Changing a nanobody against a PTS EIIB protein, one residue at a time

The target is a PTS EIIB type-2 domain-containing protein from Bacilli.

Target sequence: MANNKKNILFVCATGIATSTVVAEKTMDFLHENGLDADYVQTNVASLPEYDKNDADLIVATTEVPYETGIPVIRALPLITGIGADKVLDDIKKEIEK

Starting nanobody, numbered sequentially along the chain: QVQLVESGGGLVQAGGSLRLSCAASGFTSRIKSMAWYRQAPGKQRELVAAITRSGRTYYADFVKGRFTISRGNAKNTVYLQMNSLSVEDTAVYYCATVTYSRGSPQERYWGQGTQVTVSS

Backbone model:
């Protein structure tokens, strides 16, 4: 069992549709590179309700205005397509740490 | 599923105090946090205070120093001690919780709300 598996919070402003797209693209990329992670889809308003240790990375399609103690990667390029490779590489680097 | 029941609201004079309580029941083992939100007429619902499973607290800027969130011994009850109340604190106060399982969207549950009215 993967007891030390990384956990990603996928964060959008309100709806879940954009975070689902981002999560699918991210997880596909990680799996193609021999990596895996758990994830939770959440929204910005809920972030103060998470502990620092609940996740290893926040992947967000919107601004994150709270200090969470969790690294943040802005992932709008995964939706637009422009600059998506860079974002995916950054995510991979965080998961590999 | 999680059910939340609030109590302790009422009418109080400015400068006064109230203590709100919220009890959670149902599938409570997955509760991530318990929180208080409020909604005044014509305004959007806003976070007031939260307490996480580890005991970390968060307070909105407008309430620092006046309100205290705490958890009961059973961990499925949360309290909000509200001191130095002003008319601007008048709102319906809602208990809320977030639950999640990995691989799924978070789930949020709300109580029915309790009215707090502060008179001048």
């Amino acid at each position: 069992m993967a007891n030390n598996k990384k956990n990603i919070l996928f964060v959008c402003a309100t709806g879940i549709a954009t975070s689902t797209v981002v999560a699918e693209k991210t997880m596909d990329f990680l799996h193609e590179n021999g990596l895996d992670a758990d994830y939770v889809q959440t929204n910005v308003a809920s972030l103060p309700e998470y502990d620092k240790n609940d996740a290893d990375l926040i992947v967000a399609t919107t601004e994150v205005p709270y200090e969470t103690g969790i690294p943040v990667i802005r992932a709008l390029p995964l939706i637009t397509g422009i600059g998506a490779d860079k974002v995916l590489d950054d995510i991979k680097k965080e998961i590999e740490k | 599923q999680v059910q939340l029941v609030e109590s302790g609201g009422g009418l109080v004079q400015a400068g006064g105090s109230l203590r709100l309580s919220c009890a959670a029941s149902g599938f409570t083992s997955r509760i991530k946090s318990m929180a208080w939100y409020r909604q005044a007429p014509g305004k959007q619902r806003e976070l007031v205070a939260a307490i996480t499973r580890s005991g970390r607290t968060y307070y909105a800027d407008f309430v620092k120093g006046r309100f205290t969130i705490s958890r009961g011994n059973a961990k499925n009850t949360v309290y909000l001690q509200m001191n130095s109340l002003s008319v601007e604190d008048t709102a319906v106060y809602y208990c809320a919780t977030v639950t999640y399982s990995r691989g799924s969207p978070q789930e949020r549950y709300w109580g029915q709300g309790t009215q707090v009215t502060v008179s001048s």

Nothing here comes from a binding experiment; structures and outcomes alike are predicted.

1. What does asparagine do in place of Arg102, in the binder's CDR3 loop? Result: the variant ranks far worse than the starting design, our first reference. Arg102 rests against the target's Asn7 and Asp38 and forms a salt bridge with the latter. Asparagine may be too small to cover this patch, though the variant cannot be placed reliably enough to tell.

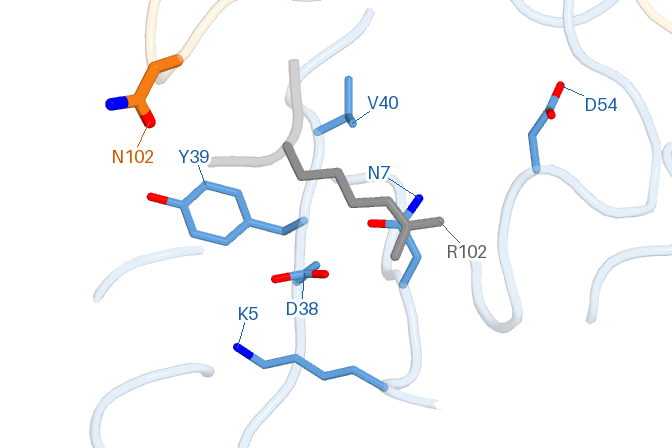
Asparagine (orange) in place of Arg102 (gray), overlaid on the reference pose, with target residues including Asn7 and Asp38 in blue. Each close-up shows one of several predicted models, with close polar atoms joined by dashes; some don't hold up in repeat predictions, and the text doesn't count them.

2. How does isoleucine fare in place of Gln106, also in CDR3? Result: it ranks worse. Gln106 pairs its backbone with that of target Gln41 and hydrogen-bonds to target Thr42, Ser46 and Tyr50. The new arrangement is uncertain, but a hydrocarbon side chain cannot form hydrogen bonds, which probably explains the loss.

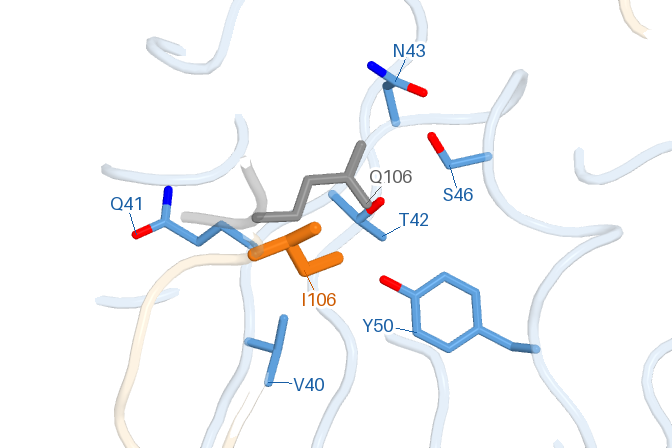
Isoleucine in place of Gln106, near target Gln41, Thr42, Ser46 and Tyr50.

3. What about arginine in place of Thr52, in CDR2? Result: predicted affinity is much lower. Thr52 nestles against the target's Glu49 and Asp51, hydrogen-bonding to Asp51. A positive charge might seem to suit these acids, but no dependable pose emerges, perhaps because arginine needs more room than the site offers.

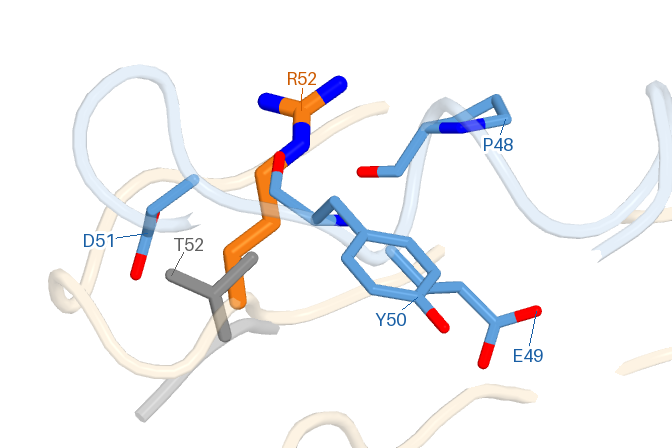
Arginine in place of Thr52, overlaid on the reference pose beside target Glu49 and Asp51.

4. Back in CDR3, what follows from serine in place of Arg102? Result: the change is predicted to be severely damaging, and the starting design remains the reference. The variant's position on the target is unresolved. Like asparagine, serine plausibly lacks the bulk to lie against target Asn7 and Asp38 as arginine does.

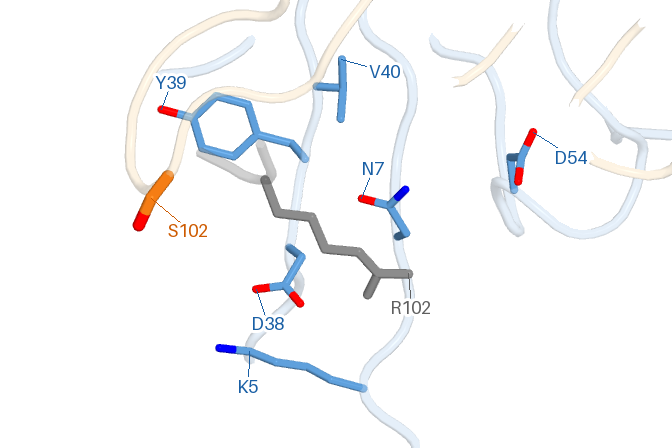
Serine in place of Arg102, overlaid on the reference pose near target Asn7 and Asp38.

5. How does threonine do in place of Pro105, in CDR3? Result: it ranks better, and this variant becomes the reference. Proline touches target Gln41; threonine keeps that contact and also reaches target Ile16. Elsewhere, the binder's Arg102 gains a hydrogen bond to the backbone of target Lys5. The benefit may come from the added packing, or from a loop that settles differently without proline's rigid ring.

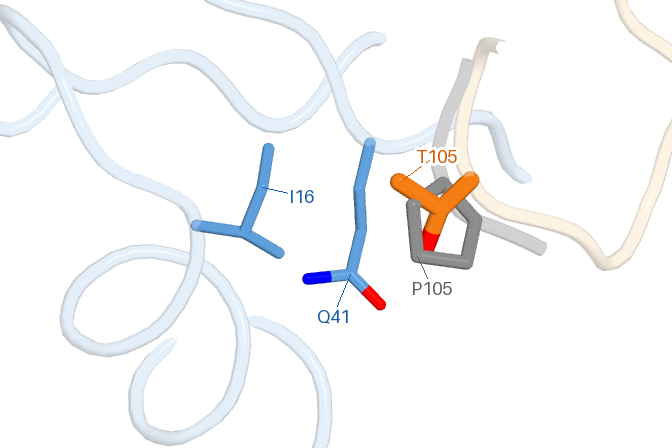
Threonine in place of Pro105, with target Ile16 and Gln41.

6. What happens with tyrosine in place of Arg56, in CDR2? Result: the design ranks far worse. In the reference, Arg56 donates a hydrogen bond to the backbone of target Tyr50. A stiff aromatic ring may be unable to reproduce that reach, although the modelled complex is too uncertain to show it.

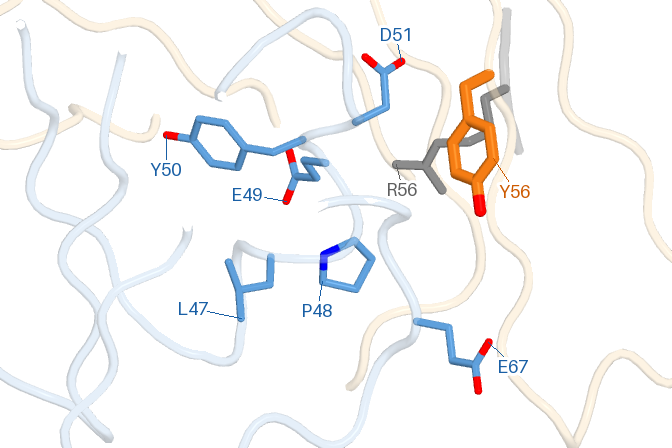
Tyrosine in place of Arg56, near target Pro48, Tyr50 and Asp51.

7. And threonine in place of Val98, early in CDR3? Result: predicted affinity is far lower. Val98 only grazes the target's Ser46 and Glu49, and threonine has nearly the same shape, with a hydroxyl replacing a methyl. The variant has no trustworthy pose, and the contacts do not explain so large an effect.

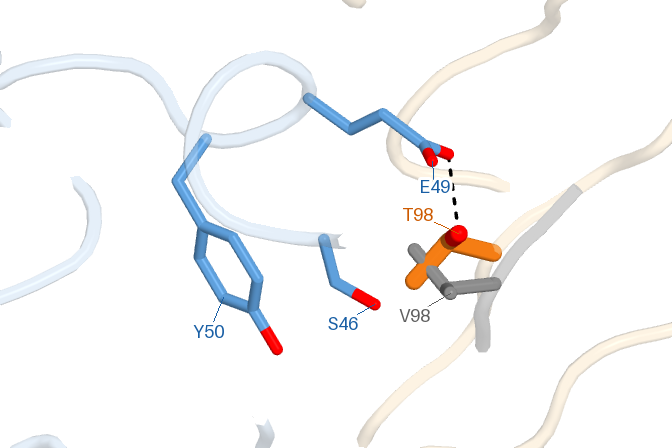
Threonine in place of Val98, beside target Ser46, Glu49 and Tyr50.

8. What does histidine do in place of Arg102, in CDR3? Result: the change is predicted to be advantageous and joins Thr105 in the reference. Histidine still lies against target Asn7 and Asp38, but gives up the salt bridge and the bond to target Lys5. The binder's Ser33 also loses a hydrogen bond to target Glu49, and its Tyr100 loses contact with target Asp54. Read alongside rounds 1 and 4, this suggests that covering the patch matters more than charge, though the contacts leave the improvement itself unexplained.

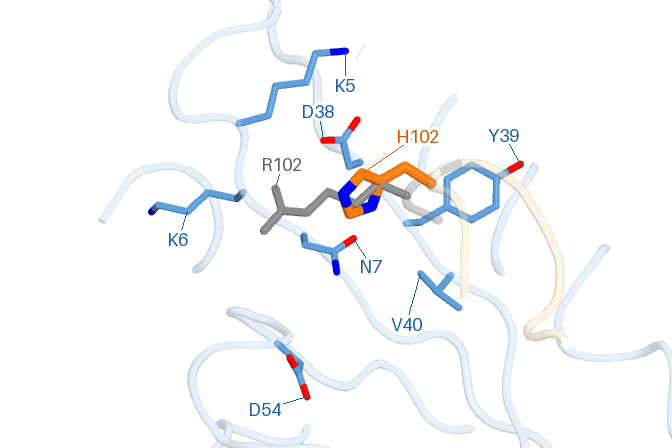
Histidine in place of Arg102, with target Lys5, Asn7, Asp38 and Asp54.

9. How does glutamate fare in place of Ser33, in CDR1? Result: it ranks far worse. Ser33 sits against target Glu49 and hydrogen-bonds to its backbone. Glutamate would bring a larger, negative side chain up to that acid, so repulsion and crowding are likely causes, though its actual placement is unclear.

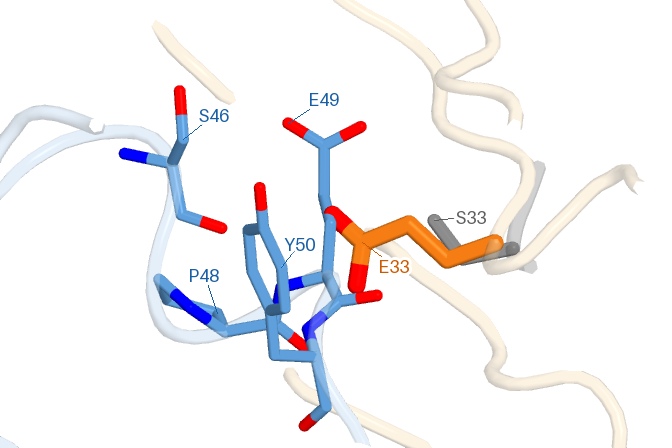
Glutamate in place of Ser33, overlaid on the reference pose near target Pro48 and Glu49.

10. What about tyrosine in place of Gln106, in CDR3? Result: this is predicted to be highly damaging. Glutamine's amide can both donate and accept hydrogen bonds among target Thr42, Ser46 and Tyr50. No convincing complex emerges with tyrosine, which, like isoleucine, probably cannot rebuild that network, despite its hydroxyl.

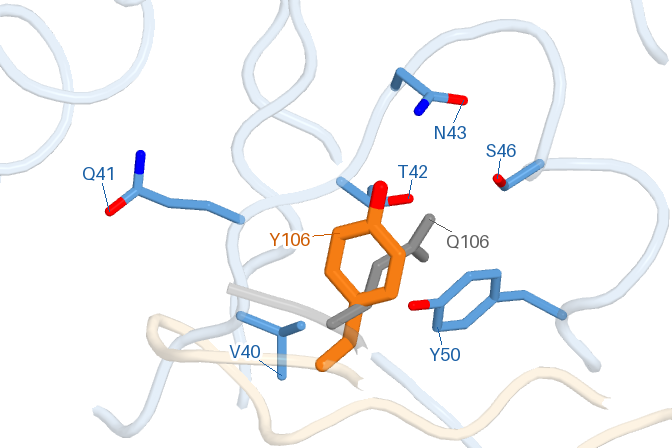
Tyrosine in place of Gln106, overlaid on the reference pose among target Thr42, Ser46 and Tyr50.

11. What comes of asparagine in place of Gly103, in CDR3? Result: predicted affinity is higher, and the reference takes on this change. Glycine offers only a backbone hydrogen bond with target Tyr39. Asparagine preserves it, leans against Tyr39, and adds hydrogen bonds to that residue's backbone and to target Asp38. The binder's Ser33 also regains its bond to the side chain of target Glu49. The short amide appears to reinforce the existing backbone pairing.

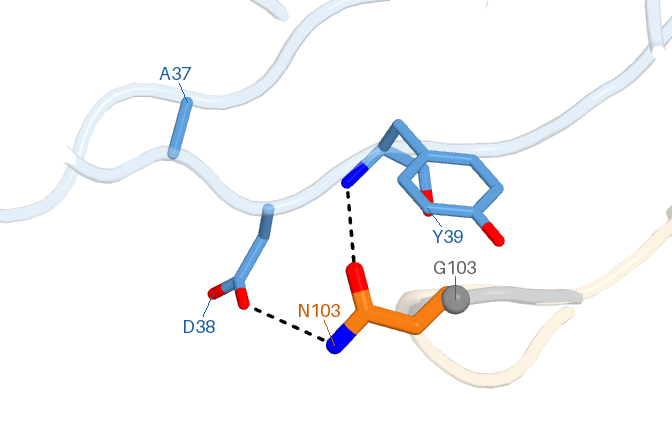
Asparagine in place of Gly103, with target Ala37, Asp38 and Tyr39.

12. How does methionine do in place of the binder's new Asn103? Result: it ranks far worse. Methionine has no amide to take over asparagine's side-chain bonds to target Asp38 and Tyr39. Their loss is a reasonable explanation, but the variant's binding geometry is in doubt.

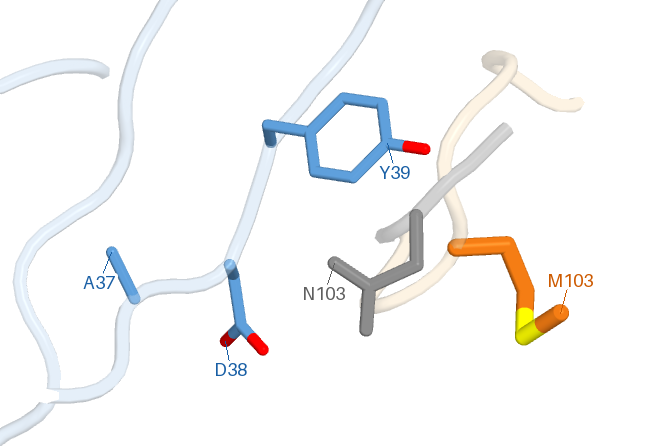
Methionine in place of Asn103, near target Ala37, Asp38 and Tyr39.

13. Returning to CDR2, what does tyrosine do in place of Thr52? Result: predicted affinity is much lower. Threonine fits against target Glu49 and Asp51 and bonds to the latter, whereas the tyrosine variant cannot be positioned with confidence. Since arginine fares similarly despite its different chemistry, size looks like the shared problem.

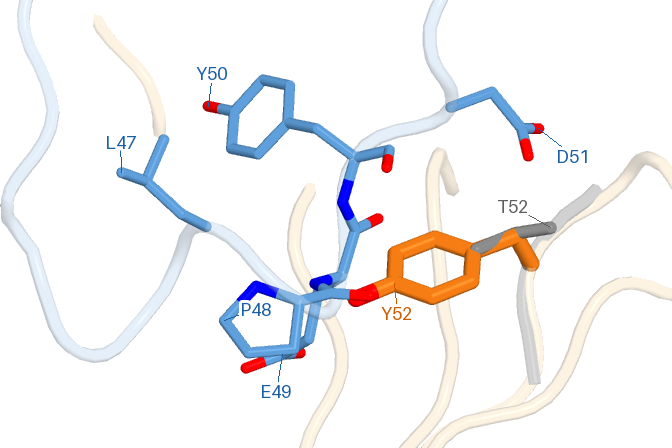
Tyrosine in place of Thr52, overlaid on the reference pose beside target Glu49 and Asp51.

14. What happens with asparagine in place of Ser54, also in CDR2? Result: the change is predicted to be very damaging. Ser54 hydrogen-bonds to target Asp51 through both its backbone and its hydroxyl. The new contacts are uncertain, but asparagine, though polar, may be too long to preserve that close geometry.

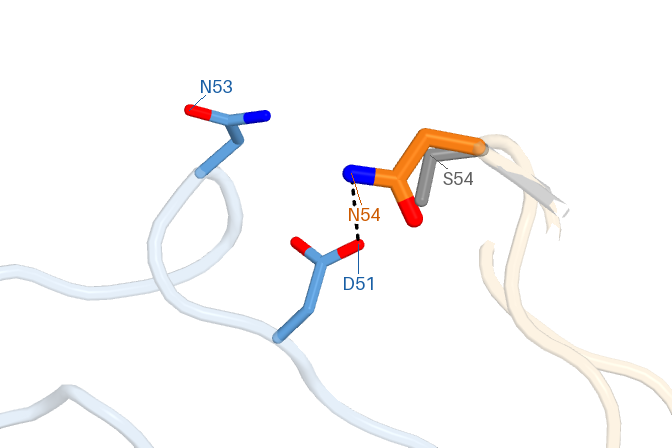
Asparagine in place of Ser54, with target Asp51 and Asn53.

15. How does lysine fare in place of Asn103, in CDR3? Result: the variant ranks far worse. Lysine merely brushes target Asp38, forming no salt bridge. Asparagine's bonds to target Asp38 and Tyr39 disappear, backbone pairing included, and the binder's Ser33 loses a hydrogen bond to target Glu49. As with methionine, a long, flexible chain seems a poor substitute for a short amide.

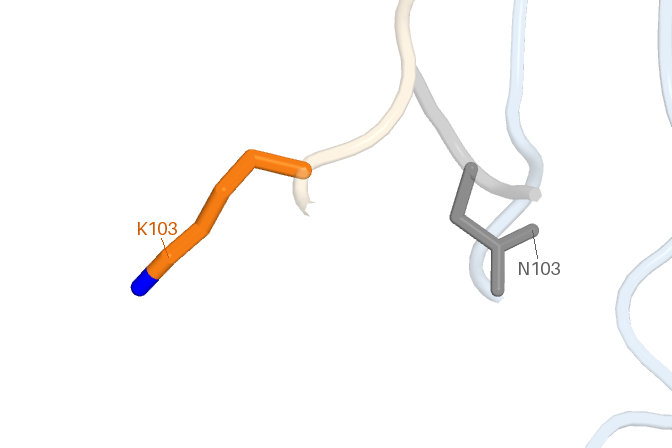
Lysine in place of Asn103, with the reference binder overlaid on the new pose and no target residue close enough to draw.

16. And lysine in place of Ser54, in CDR2? Result: predicted affinity is far lower, so the reference stands. Lysine could in principle pair with serine's partner, target Asp51, yet no reliable pose is found. Together with round 14, this points to a preference for a small hydroxyl side chain here.

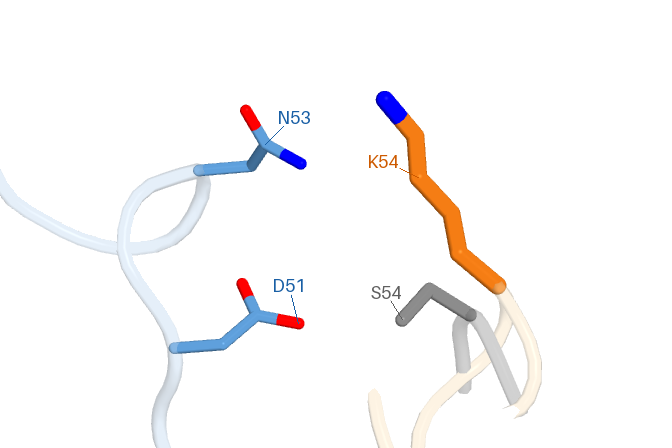
Lysine in place of Ser54, beside target Asp51 and Asn53.

The best design overall comes from round 11, with histidine in place of Arg102, asparagine in place of Gly103 and threonine in place of Pro105. It ranks far better than the start, and its interface is predicted with confidence.

Final sequence: QVQLVESGGGLVQAGGSLRLSCAASGFTSRIKSMAWYRQAPGKQRELVAAITRSGRTYYADFVKGRFTISRGNAKNTVYLQMNSLSVEDTAVYYCATVTYSHNSTQERYWGQGTQVTVSS

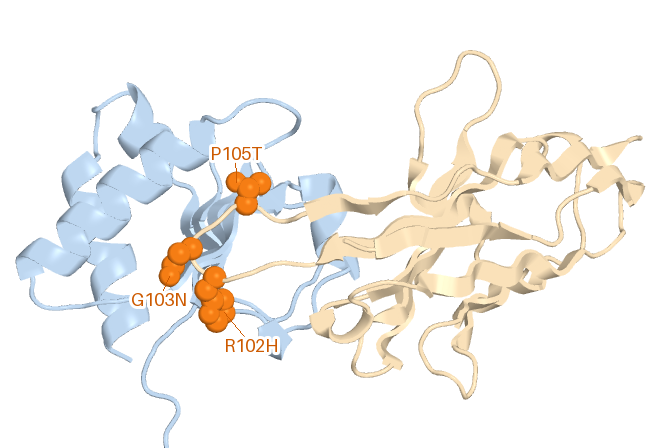
The whole final complex, with the target pale blue, the binder pale orange and the side chains that differ from the start as orange spheres.

What does this target want from a binder? The predictions favor a CDR3 that runs along the target's strand from Asp38 to Thr42, with binder positions 103, 104 and 106 pairing backbone to backbone with target Tyr39 and Gln41. Among the side chains tried, they prefer histidine at 102 to cover target Asp38, to which it also hydrogen-bonds in the final model, and asparagine at 103 to bond with target Asp38 and Tyr39. Threonine is favored at 105, against target Gln41, and glutamine at 106, linking target Thr42, Ser46 and Tyr50.

Around the target's acidic Glu49 and Asp51, the predictions favor small hydroxyl side chains: the binder's Ser33, Thr52 and Ser54. Its Arg56 and Val98 are also preferred to the replacements tried. In the final model, binder Arg53, Arg56 and Arg108 form salt bridges with target Asp54, Asp51 and Glu49 respectively, while binder Tyr37, Leu47, Tyr58 and Tyr100 add packing or hydrogen bonds, though of these only Arg56 is varied here.

The predictions disfavor larger side chains at binder positions 52 and 54, an acid at 33, small residues at 102, and giving up the amides at 103 and 106. Near this target's acids, fit and hydrogen-bond geometry appear to count for more than added positive charge.